Engineer: The target is acyl carrier protein from Mycobacteriaceae: MPSSPSTVSTTLLSILRDDLNIDLTRVTPDARLVDDVGLDSVAFAVGMVAIEERLGVALSEEELLTCDTVGELEAAIAAKYRDE

The starting design is a 93-residue minibinder: MNDFVKNIMIRLIRIARMLFLYYTIEAKKKKDSDDKKDDLREARDELEDLYDEAADERREAEDNGEDDLVEYYENLLDEIENLIDTVDELLNQ

Where do they meet?

Analyst: Binder helix 1 lies across the target's hydrophobic Val42, Phe44, Ala45, Val46, Val49 and Leu65, with acidic Glu52 and Glu61 alongside. Binder helix 3 reaches target Asp40 and Ser41. Every structure and binding outcome here is computed, not measured.

Engineer: In binder helix 1, Met9 and Ile13 both touch target Ser41, Phe44 and Leu65, and Ile13 also meets Ala45 and Glu61. Does M9L+I13T loosen the binder's hold?

Analyst: No, the predicted hold is firmer, and this mutant becomes the current lead. Leu9 keeps target Leu65, Thr13 keeps Phe44, Ala45 and Glu61, and binder Arg17 gains a salt bridge to Glu61. Shorter side chains may let the helix settle better, though neither edit can be credited alone.

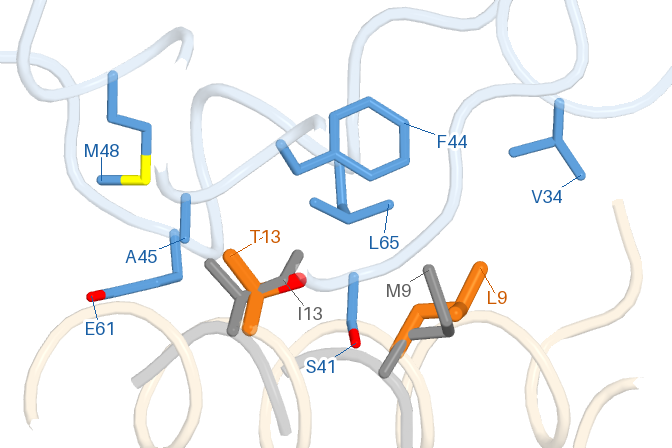
M9L+I13T, old side chains gray and new ones orange, with target residues including Ser41, Phe44, Ala45, Glu61 and Leu65 in blue. Throughout, dashed lines are the polar contacts of just the one model drawn; the text counts only contacts that most of the models share.

Engineer: Binder Leu12, in helix 1, grazes target Ser41. Before I order L12M, does it hurt binding?

Analyst: No, it is predicted to be essentially neutral. Methionine rests more fully against Ser41, but covering a small polar residue probably adds little. The current lead keeps Leu12.

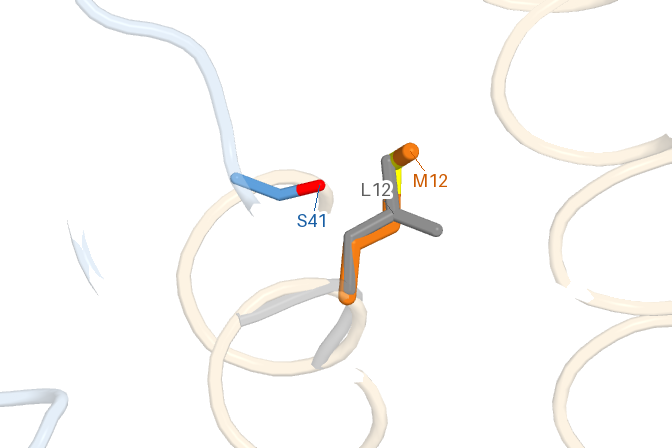
L12M beside target Ser41.

Engineer: Binder Ile10 in helix 1 lies against target Glu61, Glu62 and Leu65, while Leu83 in helix 3 skims Ser41 and Val42. Does the I10H+L83W mutant lose affinity?

Analyst: Yes, predicted affinity falls sharply, and no reliable bound arrangement emerges. Histidine may cover Leu65 poorly, or tryptophan may crowd the interface edge. Neither edit is kept.

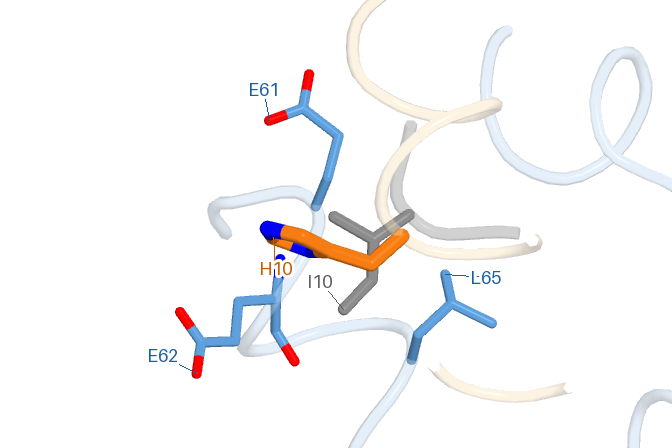
I10H overlaid on the earlier design's pose, with target Glu61, Glu62 and Leu65.

Engineer: Binder Ala16, in helix 1, sits against target Val42. Does A16V leave affinity intact?

Analyst: No, computed affinity drops, so alanine stays. Valine reaches target Ala45 as well as Val42, but binder Glu79 loses its contact with Asp40 and its hydrogen bond to the Ser41 backbone. The branched side chain may wedge the partners apart, gaining a local contact at the cost of others.

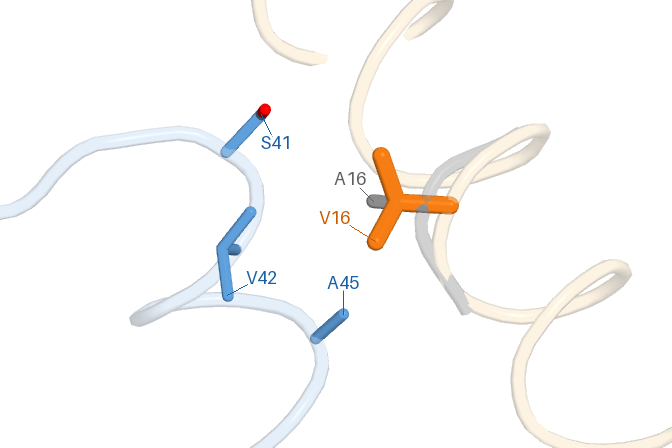
A16V with target Ser41, Val42 and Ala45.

Engineer: Binder Arg17, in helix 1, touches target Met48 and forms salt bridges with Glu52 and Glu61. What would you expect R17Y to do to binding?

Analyst: I would expect it to weaken binding. Tyrosine lies against target Met48 and Val49, but both salt bridges disappear. The added hydrophobic contact apparently cannot replace a positive charge between two acidic residues, and Arg17 stays.

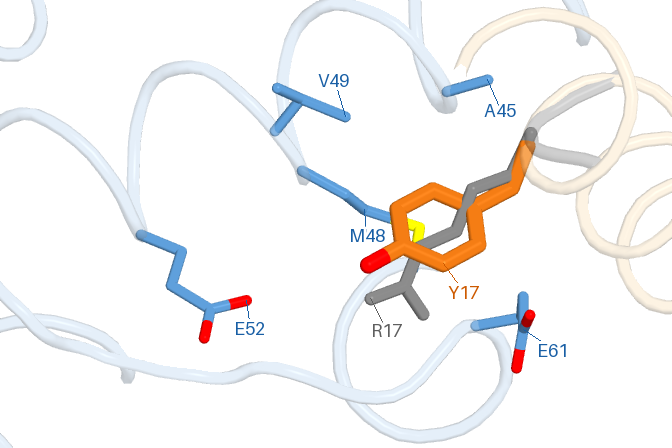
R17Y with target Met48, Val49, Glu52 and Glu61.

Engineer: In binder helix 1, Lys6 contacts target Leu65 and hydrogen-bonds to Thr66, while Thr13 meets Phe44, Ala45 and Glu61. Does K6L+T13Y reduce the hold?

Analyst: Yes, the modelled hold is greatly reduced, and the pair is dropped. The binder has no dependable placement. Leucine cannot make lysine's hydrogen bond, and tyrosine may be too large for threonine's space, so either could be responsible.

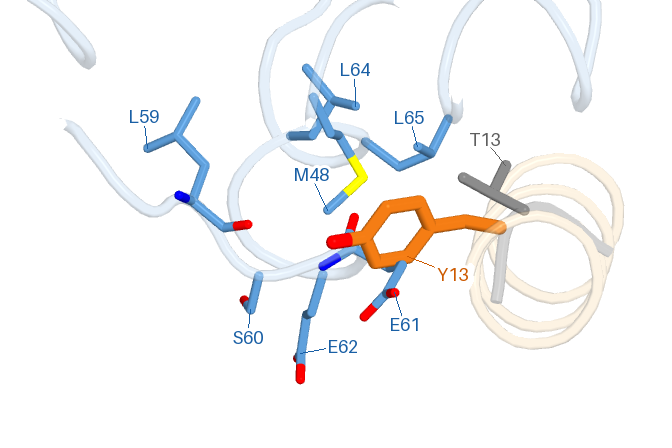
T13Y superimposed on the earlier design's pose, near target Met48, Glu61 and Leu65.

Engineer: Binder Ile10 contacts target Glu61, Glu62 and Leu65, and Tyr72 in helix 3 brushes Val34. Before I10P+Y72F goes on the order sheet, does it hurt binding?

Analyst: Yes, predicted binding suffers badly, with no trustworthy complex to inspect. Proline lacks the backbone hydrogen that a helix needs and may distort helix 1, although removal of the Tyr72 hydroxyl could contribute. The current lead stands.

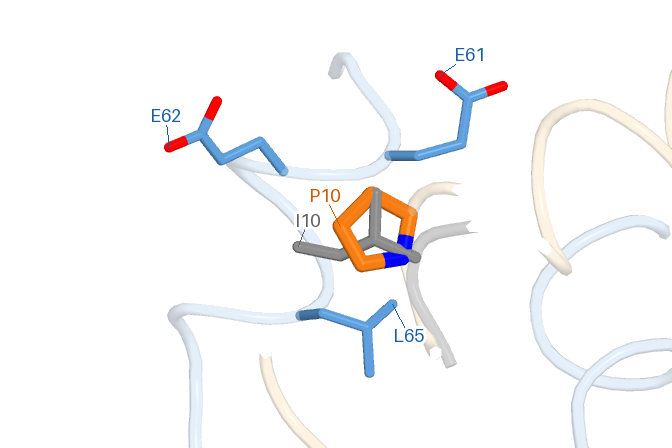
I10P placed on the earlier design's pose, with target Glu61, Glu62 and Leu65.

Engineer: Binder Leu9 rests on target Leu65, and Thr13 on Phe44, Ala45 and Glu61. Does the L9F+T13L mutant lose affinity?

Analyst: Yes, a large loss is predicted, so neither edit carries forward. How it would dock is uncertain. Both side chains grow, one helical turn apart, and may overfill the space even though their hydrophobic character suits the patch.

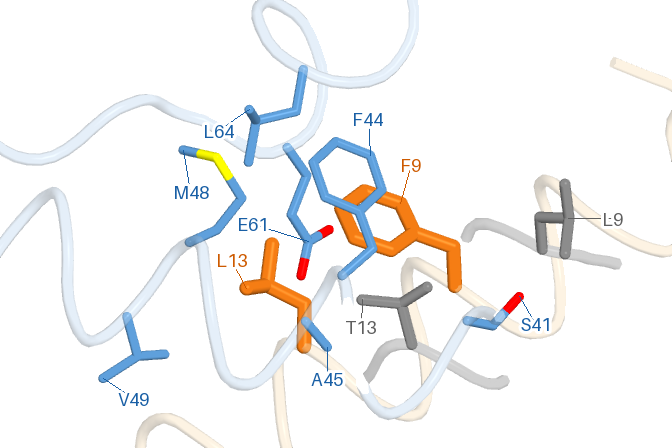
L9F+T13L with target Ser41, Phe44, Ala45 and Glu61.

Engineer: Binder Glu79, in helix 3, hydrogen-bonds to target Ser41 and lies against the similarly charged Asp40. Binder Ile10 meets Glu61, Glu62 and Leu65. Does I10L+E79I leave affinity intact?

Analyst: No, expected affinity drops steeply, and the mutant is set aside without a credible binding geometry. Isoleucine at 79 removes the charge but cannot supply the side-chain hydrogen bonds. Leucine's different branching at 10 may also fit poorly.

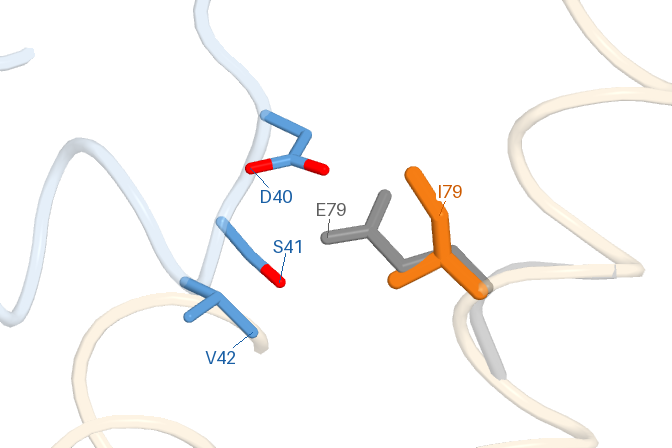
E79I overlaid on the earlier design's pose, with target Asp40, Ser41 and Val42.

Engineer: In binder helix 1, Leu9 touches target Leu65 and Arg14 forms a salt bridge with Glu61. What should L9V+R14Q do to binding strength, if anything?

Analyst: It is expected to weaken it severely, so the current lead is unchanged. The predictions settle on no clear complex. Valine may fall short of Leu65, and neutral glutamine cannot form the salt bridge, but their effects cannot be separated.

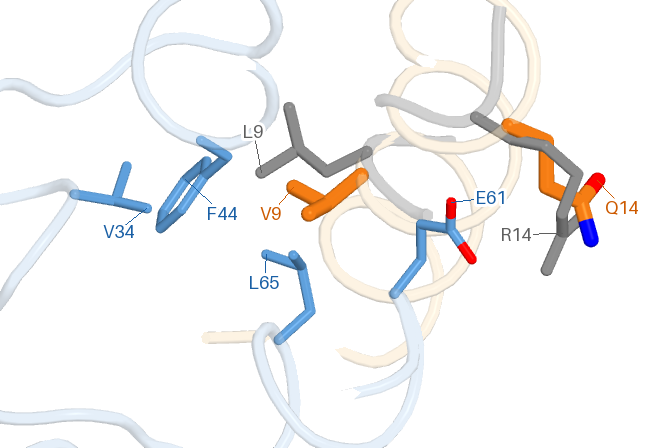
L9V+R14Q set onto the earlier design's pose, with target Val34, Phe44, Glu61 and Leu65.

Engineer: Binder Ala16 contacts target Val42, and Tyr72 just reaches Val34. Does A16G+Y72F loosen the hold?

Analyst: Yes, the predicted hold is far weaker, and the binder's position is unresolved. Glycine removes the methyl group facing Val42 and tends to destabilize helices. Yet Y72F appears in this poor mutant as well as the proline one, so it may share the blame. Neither edit is kept.

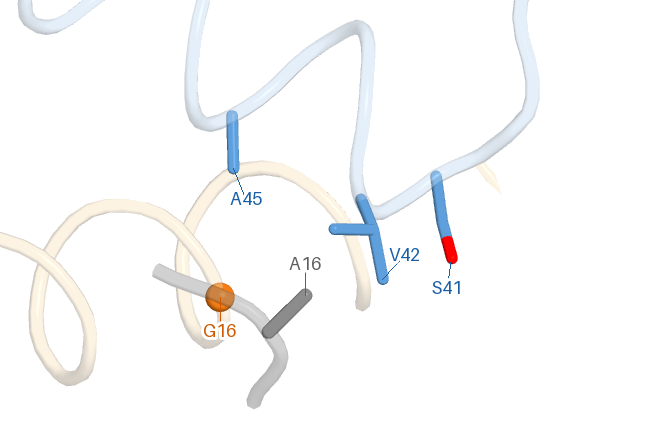
A16G with target Ser41, Val42 and Ala45.

Engineer: Binder Glu79 sits beside target Asp40 and hydrogen-bonds to the side chain and backbone of Ser41. Before I order E79Q, does it hurt binding?

Analyst: No, it is predicted to help, and it joins the current lead. Glutamine keeps those contacts while shedding the negative charge, which probably relieves repulsion from Asp40. Unlike isoleucine, it retains glutamate's shape and its ability to hydrogen-bond. Elsewhere, binder Leu9 gains contact with target Ser41, and binder Tyr72 gains a hydrogen bond to Asp35.

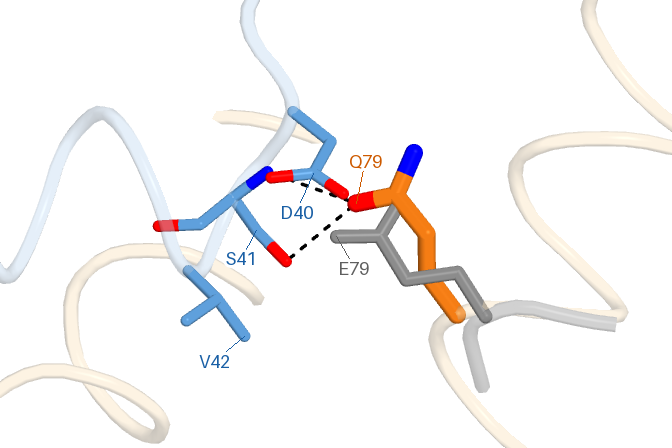
E79Q with target Asp40, Ser41 and Val42.

Engineer: In binder helix 1, Lys6 now only skims target Leu65 and Thr66, while Leu21 rests on Val49. Does the K6Q+L21Y mutant lose affinity?

Analyst: Yes, computed affinity is much lower, and both edits are discarded. Gln6 hydrogen-bonds to the backbone of target Leu65, but Tyr21 scarcely meets Val49, and binder Tyr72 loses its bond to Asp35. Poorer packing at 21, or less positive charge facing an acidic target, could explain it.

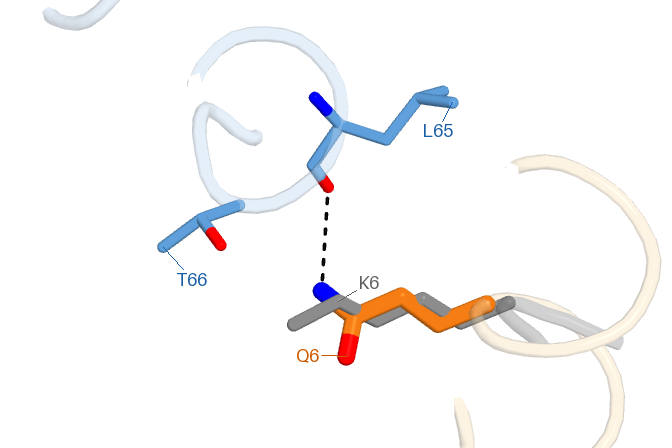
K6Q beside target Leu65 and Thr66.

Engineer: Binder Val5, in helix 1, has no consistent contact with the target. Does V5A leave affinity intact?

Analyst: Yes, predicted affinity is about the same. Alanine makes no lasting contact either, which suggests that this position contributes little to the interface. The current lead retains valine.

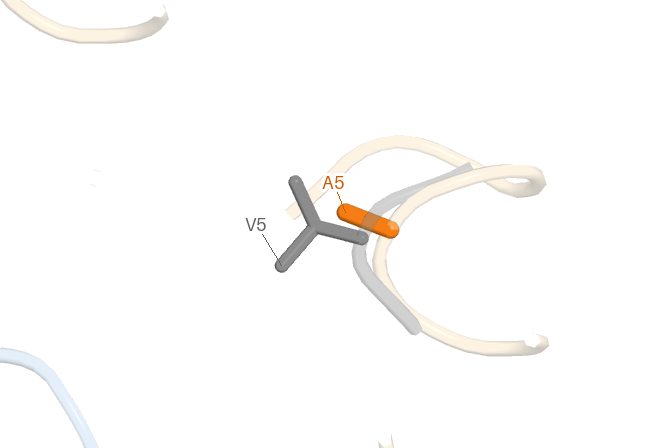
V5A, with no target residue close enough to draw.

Engineer: Binder Lys6 brushes target Leu65 and Thr66, and binder Thr13 sits against Phe44, Ala45 and Glu61. What would you expect from K6L+T13Q?

Analyst: Much weaker binding is predicted, and neither edit is kept. No convincing complex emerges. Glutamine may be too long for position 13, like the other larger residues tried there, but the loss of lysine could equally be responsible.

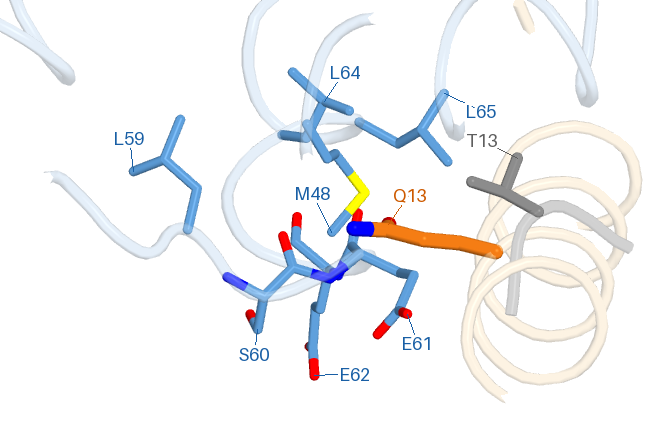
T13Q overlaid on the earlier design's pose, near target Met48, Glu61 and Leu65.

Engineer: Binder Met1, in a loop, grazes target Val34, and Lys6 lightly touches Leu65 and Thr66. Does M1E+K6M reduce the hold?

Analyst: Yes, the modelled hold is far weaker, so the pair is not adopted. Glu1 has no stable partner. Met6 settles against target Leu65, but binder Leu9 loses Ser41 and Leu65, and Tyr72 loses its bond to Asp35. Methionine may displace Leu9, and both edits make the binder more negative against an acidic target.

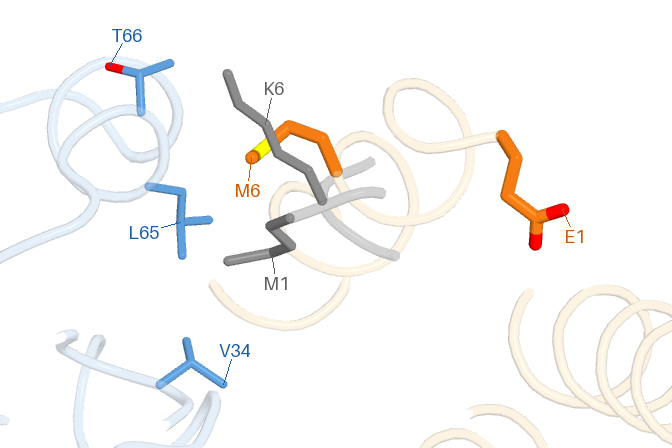
M1E+K6M with target Val34, Leu65 and Thr66.

Engineer: Binder Phe20, in helix 1, covers target Val46 and Val49, while binder Asp32, in a loop, makes no regular contact with the target. Before I order F20Y+D32T, does it hurt binding?

Analyst: No, predicted binding improves, and both edits enter the current lead. Tyr20 covers the same two valines and Thr32 finds no lasting partner, so the contacts do not explain the gain. The added hydroxyl or the removal of a negative charge might help, but neither edit is tested alone.

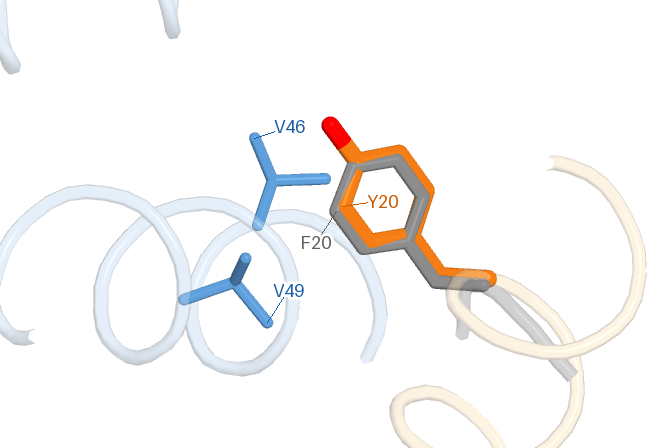
F20Y with target Val46 and Val49.

Engineer: Binder Asp56, in helix 2, has no sustained contact with the target. Does the D56A mutant lose affinity?

Analyst: No, computed affinity is roughly preserved, and the current lead keeps Asp56. Alanine does not engage the target either. Removing a negative charge just anywhere on the binder is apparently not enough.

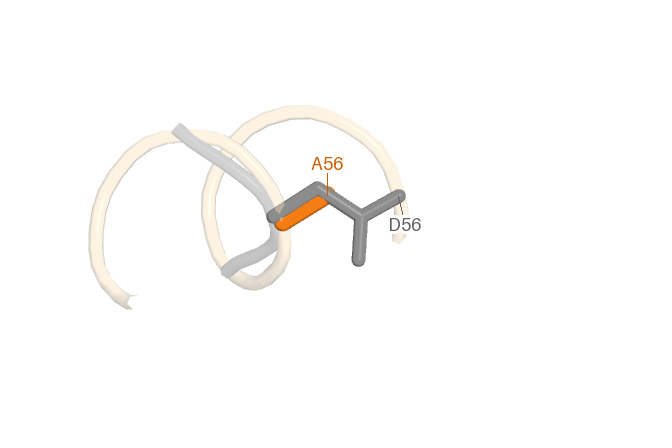
D56A, with no target residue near enough to show.

Engineer: Which design comes out best overall?

Analyst: The one carrying M9L+I13T+F20Y+D32T+E79Q, which is predicted to bind far better than the start and has a confidently modelled interface. Its sequence is: MNDFVKNILIRLTRIARMLYLYYTIEAKKKKTSDDKKDDLREARDELEDLYDEAADERREAEDNGEDDLVEYYENLLDQIENLIDTVDELLNQ

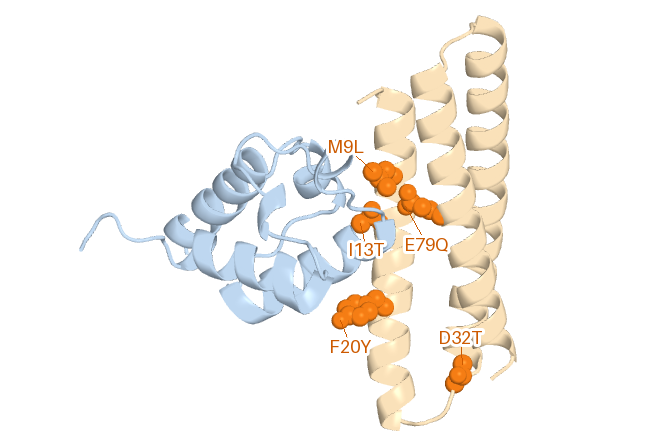
The whole final complex, target in pale blue and binder in pale orange, with side chains that differ from the start as orange spheres.

Engineer: What does this target want from a binder?

Analyst: The predictions favor a helix lying close against the hydrophobic patch, with compact side chains in the middle: binder Thr13 against target Phe44 and Ala45, and binder Ala16 against Val42. Larger side chains flank them, with binder Leu9 and Ile10 on target Leu65, Tyr20 on Val46 and Val49, and Leu21 on Val49.

Around the patch, they favor partners suited to acidic residues. Binder Arg17 bridges target Glu52 and Glu61, with Arg14 also against Glu61. In helix 3, neutral Gln79 hydrogen-bonds to target Ser41 without repelling Asp40, and Tyr72 hydrogen-bonds to Asp35.

The clearest things to avoid, each shown by a single edit, are a negative charge at binder position 79, valine's extra bulk at 16 and loss of the salt bridges at 17. The predictions also disfavor enlarging Thr13 or replacing Lys6, Leu9, Ile10 or Tyr72, though those warnings rest on paired edits and are less certain for any one position.